The target is a phasin domain-containing protein from Cyanophyceae.

Target sequence: MEENSMPHEVAKERTQLAMEHARLAERHGMQLVERGKTLQQSASSQAAGQFIERQGELVQQHAKNAFELAKTAFESSGEAANQAYEASVEEHSKATEEYTKAIREFAELAQDHIEQSQARIKEVK

Starting nanobody, numbered sequentially along the chain: EVQLQESGGGLVQAGGSLRLSCAASGRTDGIVLMGWFRQAPGKEREFVAEIIVDFGYTYYADSVKGRFTISRDNAKNTVYLQMNSLKPEDTAVYYCAALSLGESIEYYWGQGTQVTVSS

Structure prediction before any mutation:
């Protein structure tokens, strides 16, 4: 009946890993912002740079949220820890989605569509 | 500079399995995406699978979904392609690819490894 309890409560090791992953994601978001700003220094990549910068800001926001929720999970017990951990995972997933969009934009700047572009497949060297 | 080295190709009977590996070396800290393409004789090179570095999100071509799995060893700059339930149609040269965000945005390609699936 009860799937909760010790040891079902989210392990402190798992919540610490979530905090570490969130800090890495925040660093990636910061790098996207910097790369987006650099791209905006050229007229030919200004729009892509604005998009990438915005995606980097979103990655940072979700990563910061994920970190705080993972920390809350680490500092809590029982169902409160589980709920905070699950919320942290959801925020990290949102950071992943925004990061993916930025990576696809970089792929387009390299004039390759790694996903299913038949023209780009022909140009593989 | 990034260098990619594929391994694991070979001859296998239909229904069998193979695991391809691709090790990245050189300036690998900018790699954000790694993946696999293949080219059969007389056909154009086609996408097979890819993985986004550090986030682990994967994409697959429809023709390989459920049969192939891409994975990455986080401690190494190595990606794997586990190919199960192989069919003669999977016969091709398989190429590893990586997208790097160094000073310039560039794709790097391996030399390819032959996979032959006999009926």
């Amino acid at each position: 009946m009860e799937e909760n309890s010790m040891p079902h409560e989210v392990a402190k090791e798992r919540t610490q890993l979530a905090m570490e992953h969130a800090r890495l994601a925040e660093r990636h978001g910061m790098q996207l912002v910097e790369r987006g700003k650099t791209l905006q220094q050229s007229a030919s990549s200004q729009a892509a740079g604005q998009f990438i910068e915005r995606q980097g800001e979103l990655v940072q926001q979700h990563a910061k949220n994920a970190f705080e929720l993972a920390k809350t999970a680490f500092e809590s017990s029982g169902e409160a820890a589980n709920q905070a951990y699950e919320a942290s995972v959801e925020e990290h997933s949102k950071a992943t989605e925004e990061y993916t969009k930025a990576i696809r934009e970089f792929a387009e700047l390299a004039q390759d569509h790694i996903e299913q572009s038949q023209a780009r497949i022909k140009e593989v060297k | 500079e990034v260098q990619l080295q594929e391994s694991g190709g070979g001859l296998v009977q239909a229904g069998g399995s193979l695991r391809l590996s691709c090790a990245a070396s050189g300036r690998t800290d900018g790699i954000v995406l790694m993946g696999w393409f293949r080219q059969a004789p007389g056909k154009e090179r086609e996408f097979v699978a890819e993985i986004i570095v550090d986030f682990g999100y994967t994409y697959y071509a429809d023709s390989v979904k459920g049969r192939f799995t891409i994975s990455r060893d986080n401690a190494k700059n190595t990606v794997y392609l586990q190919m199960n339930s192989l069919k003669p149609e999977d016969t091709a040269v398989y190429y590893c690819a990586a997208l790097s965000l160094g000073e310039s945005i560039e794709y790097y390609w391996g030399q390819g490894t032959q996979v032959t699936v006999s009926s």

All structures here, and all judgments of whether binding rises, falls or holds, come from computation rather than measurement.

The first step, I52->T in the nanobody's CDR2, is predicted to weaken binding. The isoleucine rests against Y99 and T100 on a target helix, whereas the variant cannot be placed reliably. Threonine keeps the branching but is shorter and more polar, so it probably covers that surface less well. The starting sequence remains the working design.

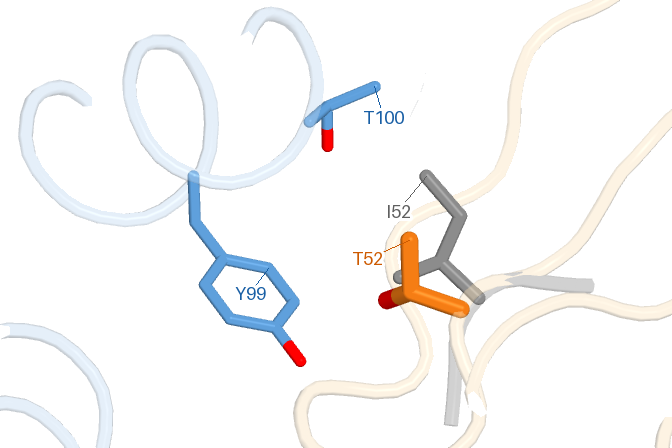
I52->T beside target Y99 and T100, with the old side chain gray, the new one orange and target residues blue. Each close-up shows one of several predicted models, with close polar atoms joined by dashes; the discussion ignores those that don't recur across predictions.

With F55->K, also in CDR2, the complex is predicted to be greatly destabilized. The phenylalanine spans two helical stretches of the target, touching A25 and H28 on one and H92, T96 and Y99 on the other. No dependable pose emerges for lysine, whose flexible chain and charged tip seem ill suited to a site that holds a flat, nonpolar ring.

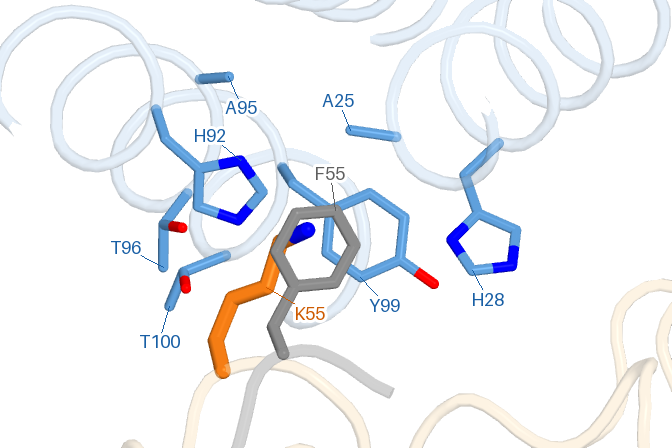
F55->K among target A25, H28, H92, T96 and Y99.

In CDR3, pairing L101->G with I105->A is predicted to weaken binding sharply. Both original side chains lean on target F106, and the backbone of binder L101 hydrogen-bonds to target R35. The variant's placement is uncertain. Removing so much hydrophobic cover from the target's ring is a plausible cause, although the two substitutions cannot be weighed separately.

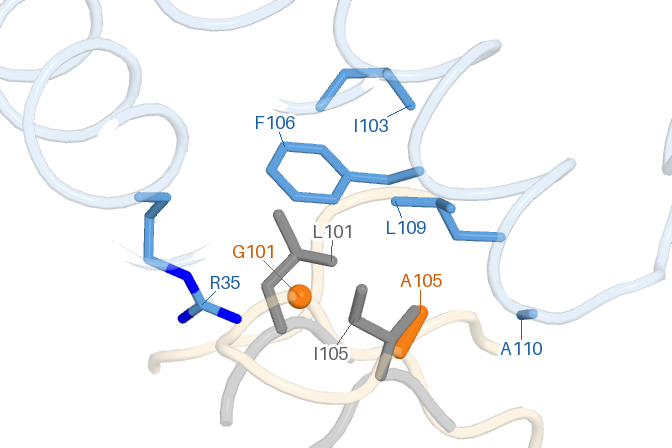
L101->G and I105->A, laid onto the earlier pose, near target R35, F106 and L109.

The next step combines I52->Q in CDR2 with L101->Y in CDR3 and is predicted to destabilize the complex severely. It alters the packing against target Y99 and T100 and against target F106 at once, and yields no trustworthy structure. Glutamine brings a polar amide to the first patch, and tyrosine may be too bulky for the second; either could be responsible.

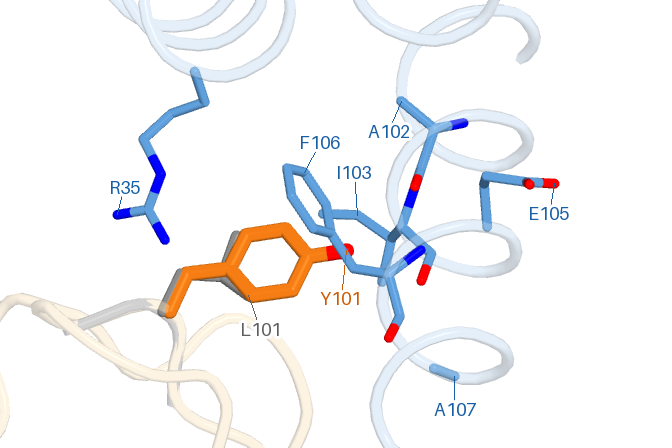
L101->Y, superimposed on the earlier pose, with target R35, I103 and F106.

Two CDR2 substitutions, E50->Q and F55->M, are together predicted to weaken binding. Binder E50 has no consistent partner on the target, so suspicion falls on losing the ring that lies against target H28 and Y99. Methionine is hydrophobic, but more flexible and not aromatic. This remains a guess, since neither substitution is isolated and the variant has no convincing pose.

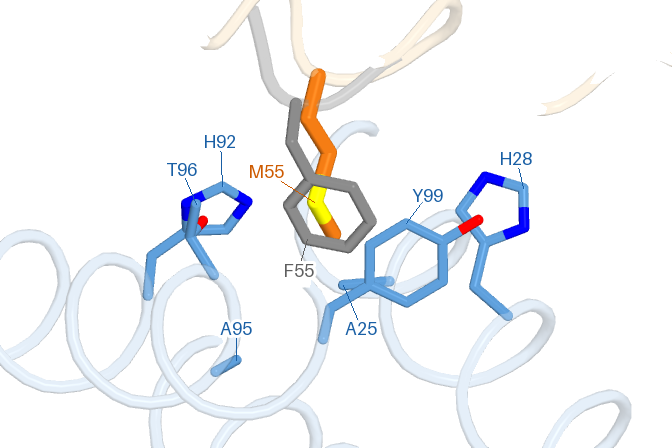
F55->M with target A25, H28, H92, T96 and Y99.

Binding is predicted to weaken greatly when D54->V in CDR2 accompanies L101->E in CDR3. Valine cannot reproduce the aspartate's side-chain hydrogen bonding to target H28, and glutamate puts a charge where leucine meets target F106. One might imagine the glutamate pairing with nearby target R35, but there is no reliable structure to support that idea.

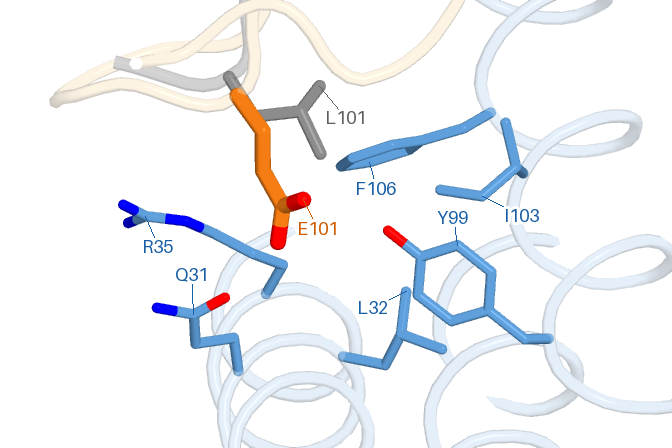
L101->E near target Q31, R35, I103 and F106.

D54->N in CDR2, made with L99->G in CDR3, is predicted to destabilize the complex. Asparagine could in principle still hydrogen-bond to target H28, though without the aspartate's charge. Glycine removes the side chain that touches target A107 and may loosen the loop. The variant's orientation is unresolved, and so is each substitution's share of the loss.

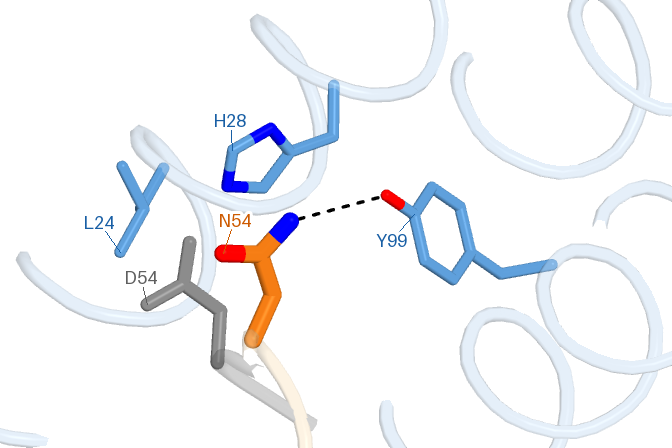
D54->N alongside target L24, H28 and Y99.

Making E50->F and F55->T together in CDR2 leaves predicted binding about the same. The threonine keeps target T96 and Y99 but gives up A25, H28 and H92, while the new phenylalanine reaches target R104 and A107. The nanobody also shifts: its R45 meets target I114, its Y57 meets target T100, and its L101 backbone bonds to target Q31, while its L99 leaves target A107. These gains may offset the missing ring at position 55. Neither substitution is kept.

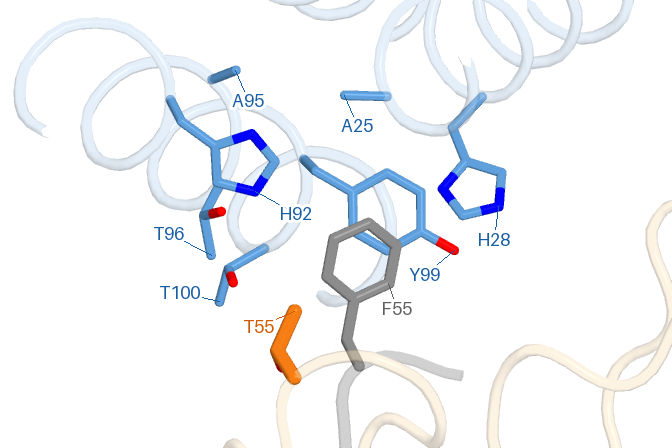
F55->T with target A25, H28, H92, T96 and Y99 around it.

Y107->R in CDR3 is predicted to strengthen binding. The tyrosine lies against A110 and I114 in the loop that follows the target helix; the arginine, in a shifted pose, only grazes target A107, A110 and Q111. Such light contacts do not explain the gain, although a positive charge may suit the neighborhood of target D112. This variant becomes the working design.

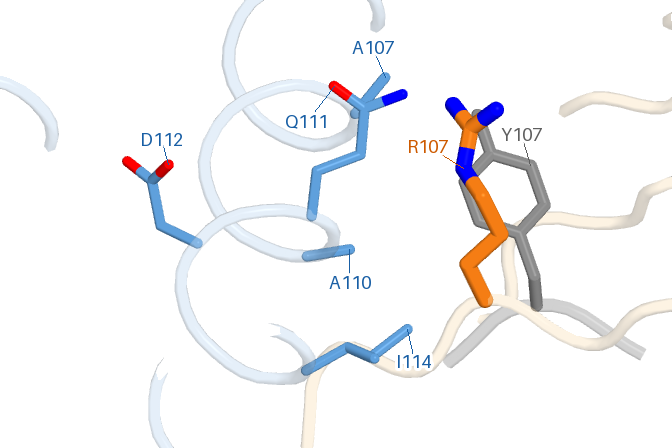
Y107->R beside target A107, A110, Q111, D112 and I114.

On that background, Y57->P in CDR2 and E103->P in CDR3 are predicted to stabilize the complex. Binder P57 keeps the tyrosine's contact with target T96, and binder P103 brushes target R35, where the glutamate has no lasting contact. Binder D54 also picks up target L24. Proline restricts the backbone, so one or both loops may be held closer to their bound shape. Both substitutions are carried forward.

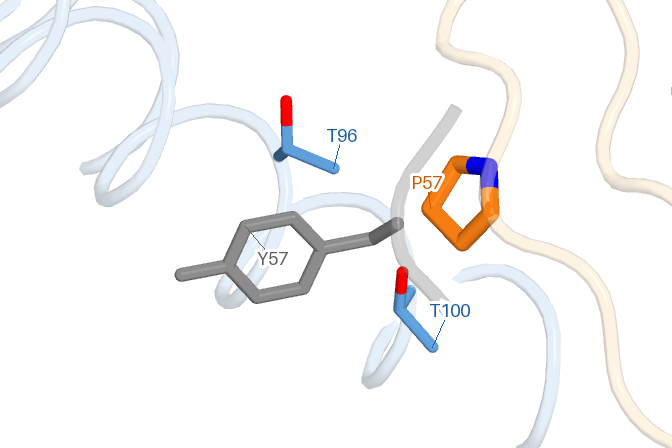
Y57->P next to target T96 and T100.

Predicted stability is essentially unchanged by S100->D with R107->M, both in CDR3. In the working design, binder R107 now forms a salt bridge with target D112, which methionine trades for contact with target A107. Binder position 100 has no steady partner either way, and contacts with target L24 and L109 lapse. The salt bridge therefore looks replaceable, but the pair is not adopted.

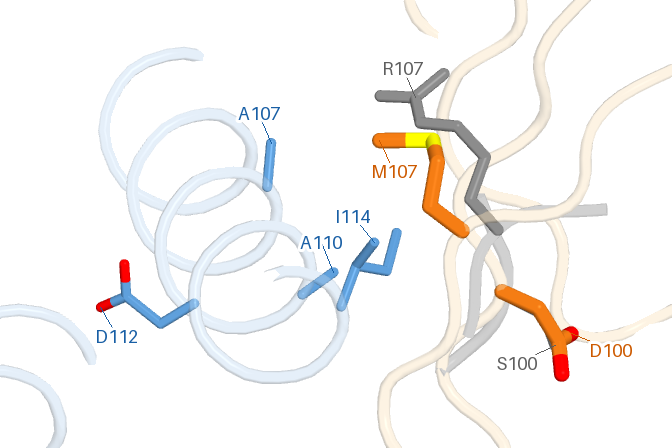
R107->M and S100->D, with target A107, A110, D112 and I114.

The single CDR3 substitution L99->F is predicted to weaken binding markedly. Leucine fits against target F106 and A107, whereas phenylalanine lies against A107 and A110 and the nanobody moves. Binder Y59 regains target R104, which it touches in the starting design, but binder R107 loses its salt bridge. The larger, stiffer ring probably cannot fit the leucine's space without displacing the surrounding interface.

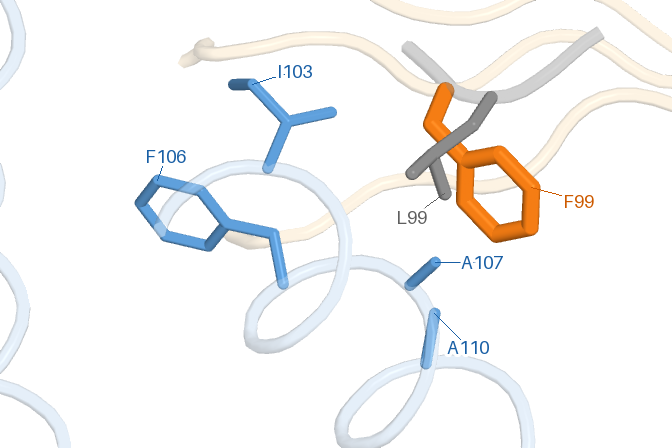
L99->F against target I103, F106, A107 and A110.

E50->D in CDR2 is predicted to preserve binding at about the same level. The shorter acid forms a salt bridge with target R104 that the glutamate does not, while the bridge from binder R107 to target D112 disappears. The two effects may cancel, or both ion pairs may be worth little in competition with water. The working design keeps E50.

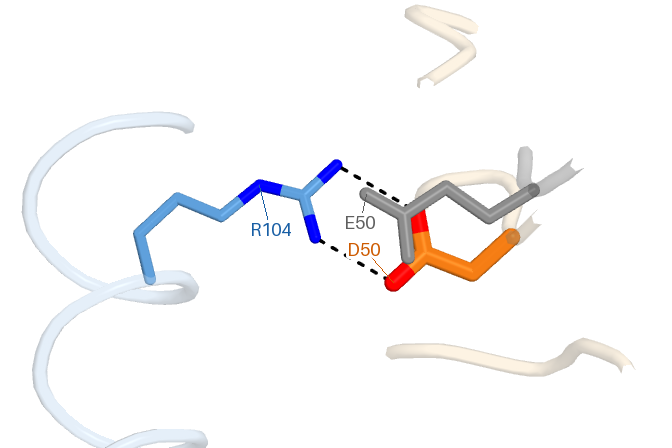
E50->D and target R104.

A large destabilization is predicted for L99->Y combined with R107->L in CDR3. The first puts an aromatic ring where leucine meets target F106 and A107, and the second removes the charge that pairs with target D112. No clear binding mode emerges. Since phenylalanine alone is costly at binder position 99, crowding there is the likelier explanation, though this step does not isolate it.

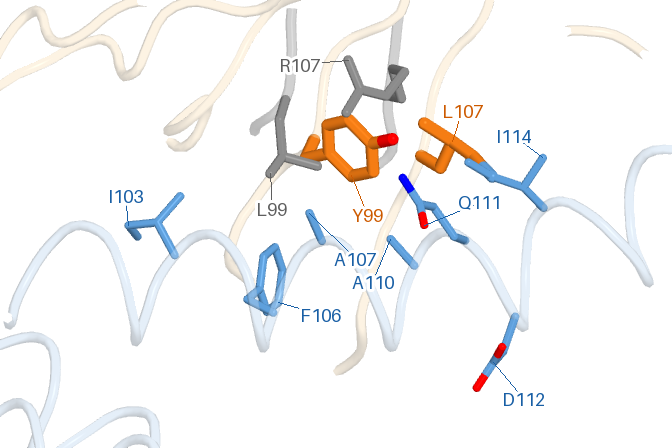
L99->Y and R107->L near target F106, A107, A110 and D112.

V32->A in CDR1 with R107->K in CDR3 makes no appreciable difference to predicted binding. Alanine scarcely reaches target I103, on which valine rests. Lysine lies against target A110 and D112 without the salt bridge, and its backbone pairs with that of target Q111 and H113. Binder E106 gains a hydrogen bond to target H113, and binder D54 gains one to target Y99 while leaving L24. Gains and losses seem to balance, and the working design stands.

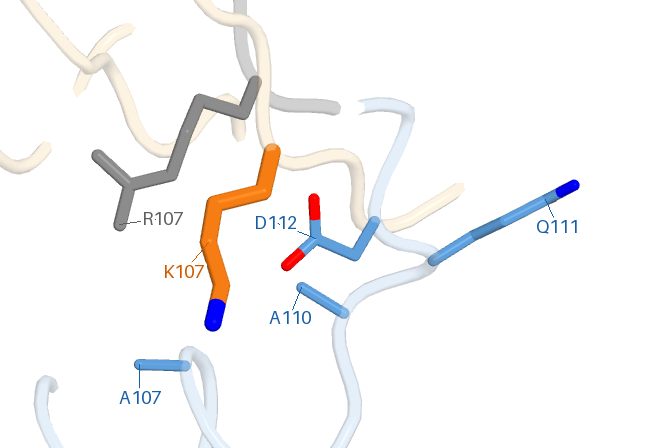
R107->K with target A107, A110, Q111 and D112.

Together, Y59->F in CDR2 and S100->D in CDR3 are predicted to stabilize the complex. In the working design the tyrosine touches only target T100; without the hydroxyl, the ring also lies against target R104. The aspartate again finds no regular partner. Better seating of the ring is the visible explanation, but an indirect effect of the new charge cannot be excluded. Both join the working design.

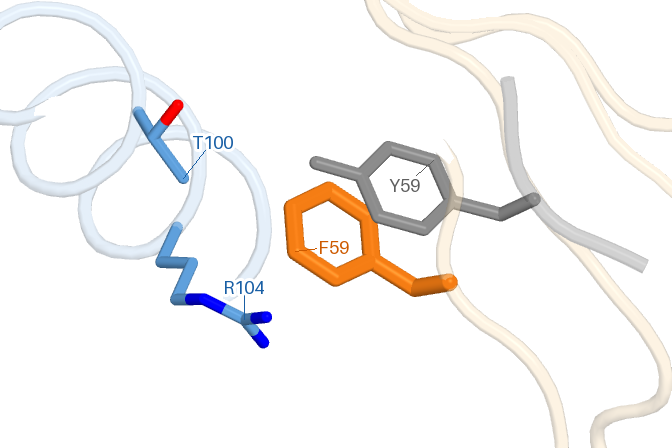
Y59->F beside target T100 and R104.

L33->F in CDR1 plus Y108->N in CDR3 is predicted to weaken binding greatly. Phenylalanine keeps the leucine's contact with target I103 and adds A107, but asparagine loses the tyrosine's hold on target H113. The backbone bond from binder L101 to target R35 also goes. The added bulk may nudge CDR3 out of place, or the missing tyrosine may matter more. The pair is set aside.

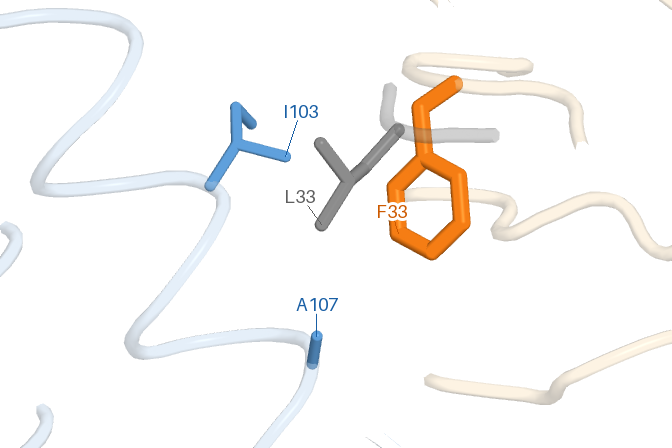
L33->F next to target I103 and A107.

The best design overall carries Y57->P, Y59->F, S100->D, E103->P and Y107->R. It is predicted to bind far more strongly than the starting nanobody, and its interface is modelled with confidence.

Final sequence: EVQLQESGGGLVQAGGSLRLSCAASGRTDGIVLMGWFRQAPGKEREFVAEIIVDFGPTFYADSVKGRFTISRDNAKNTVYLQMNSLKPEDTAVYYCAALDLGPSIERYWGQGTQVTVSS

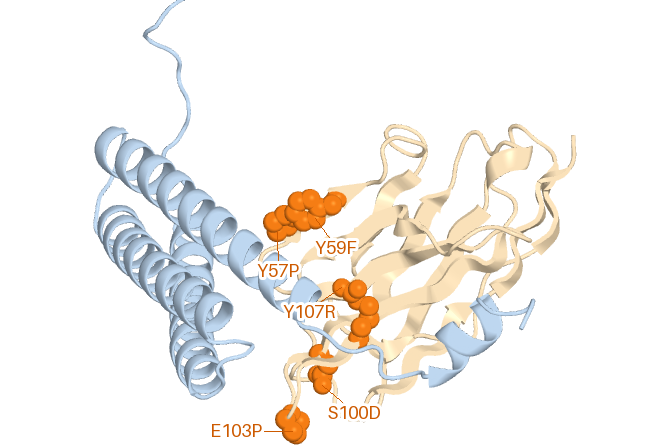
The whole final complex, with the target pale blue, the nanobody pale orange and side chains that differ from the start as orange spheres.

Against this target, the predictions favor closely fitted nonpolar side chains along the helical face from Y99 to A107. Binder V32 and L33 cover target I103, binder I52 covers target Y99 and T100, and binder L99, L101 and I105 surround target F106. Phenylalanine suits binder position 55, between target H28 and Y99, and position 59, against target T100 and R104. Prolines at binder positions 57 and 103 are favored as a pair.

Polar contacts frame this patch: binder D54 bonds to target H28, and the CDR3 backbone to target R35, Q111 and H113. Binder E106 and Y108 also engage target H113, and framework W109 meets target D112 and I114. At binder position 107, arginine is favored over tyrosine, though its salt bridge appears dispensable and lysine or methionine is tolerated in the combinations tried.

The predictions argue most directly against threonine at binder position 52, lysine at 55 and an aromatic ring at 99. From paired substitutions, they also discourage trimming or charging the side chains around target F106, and enlarging binder L33 while giving up Y108.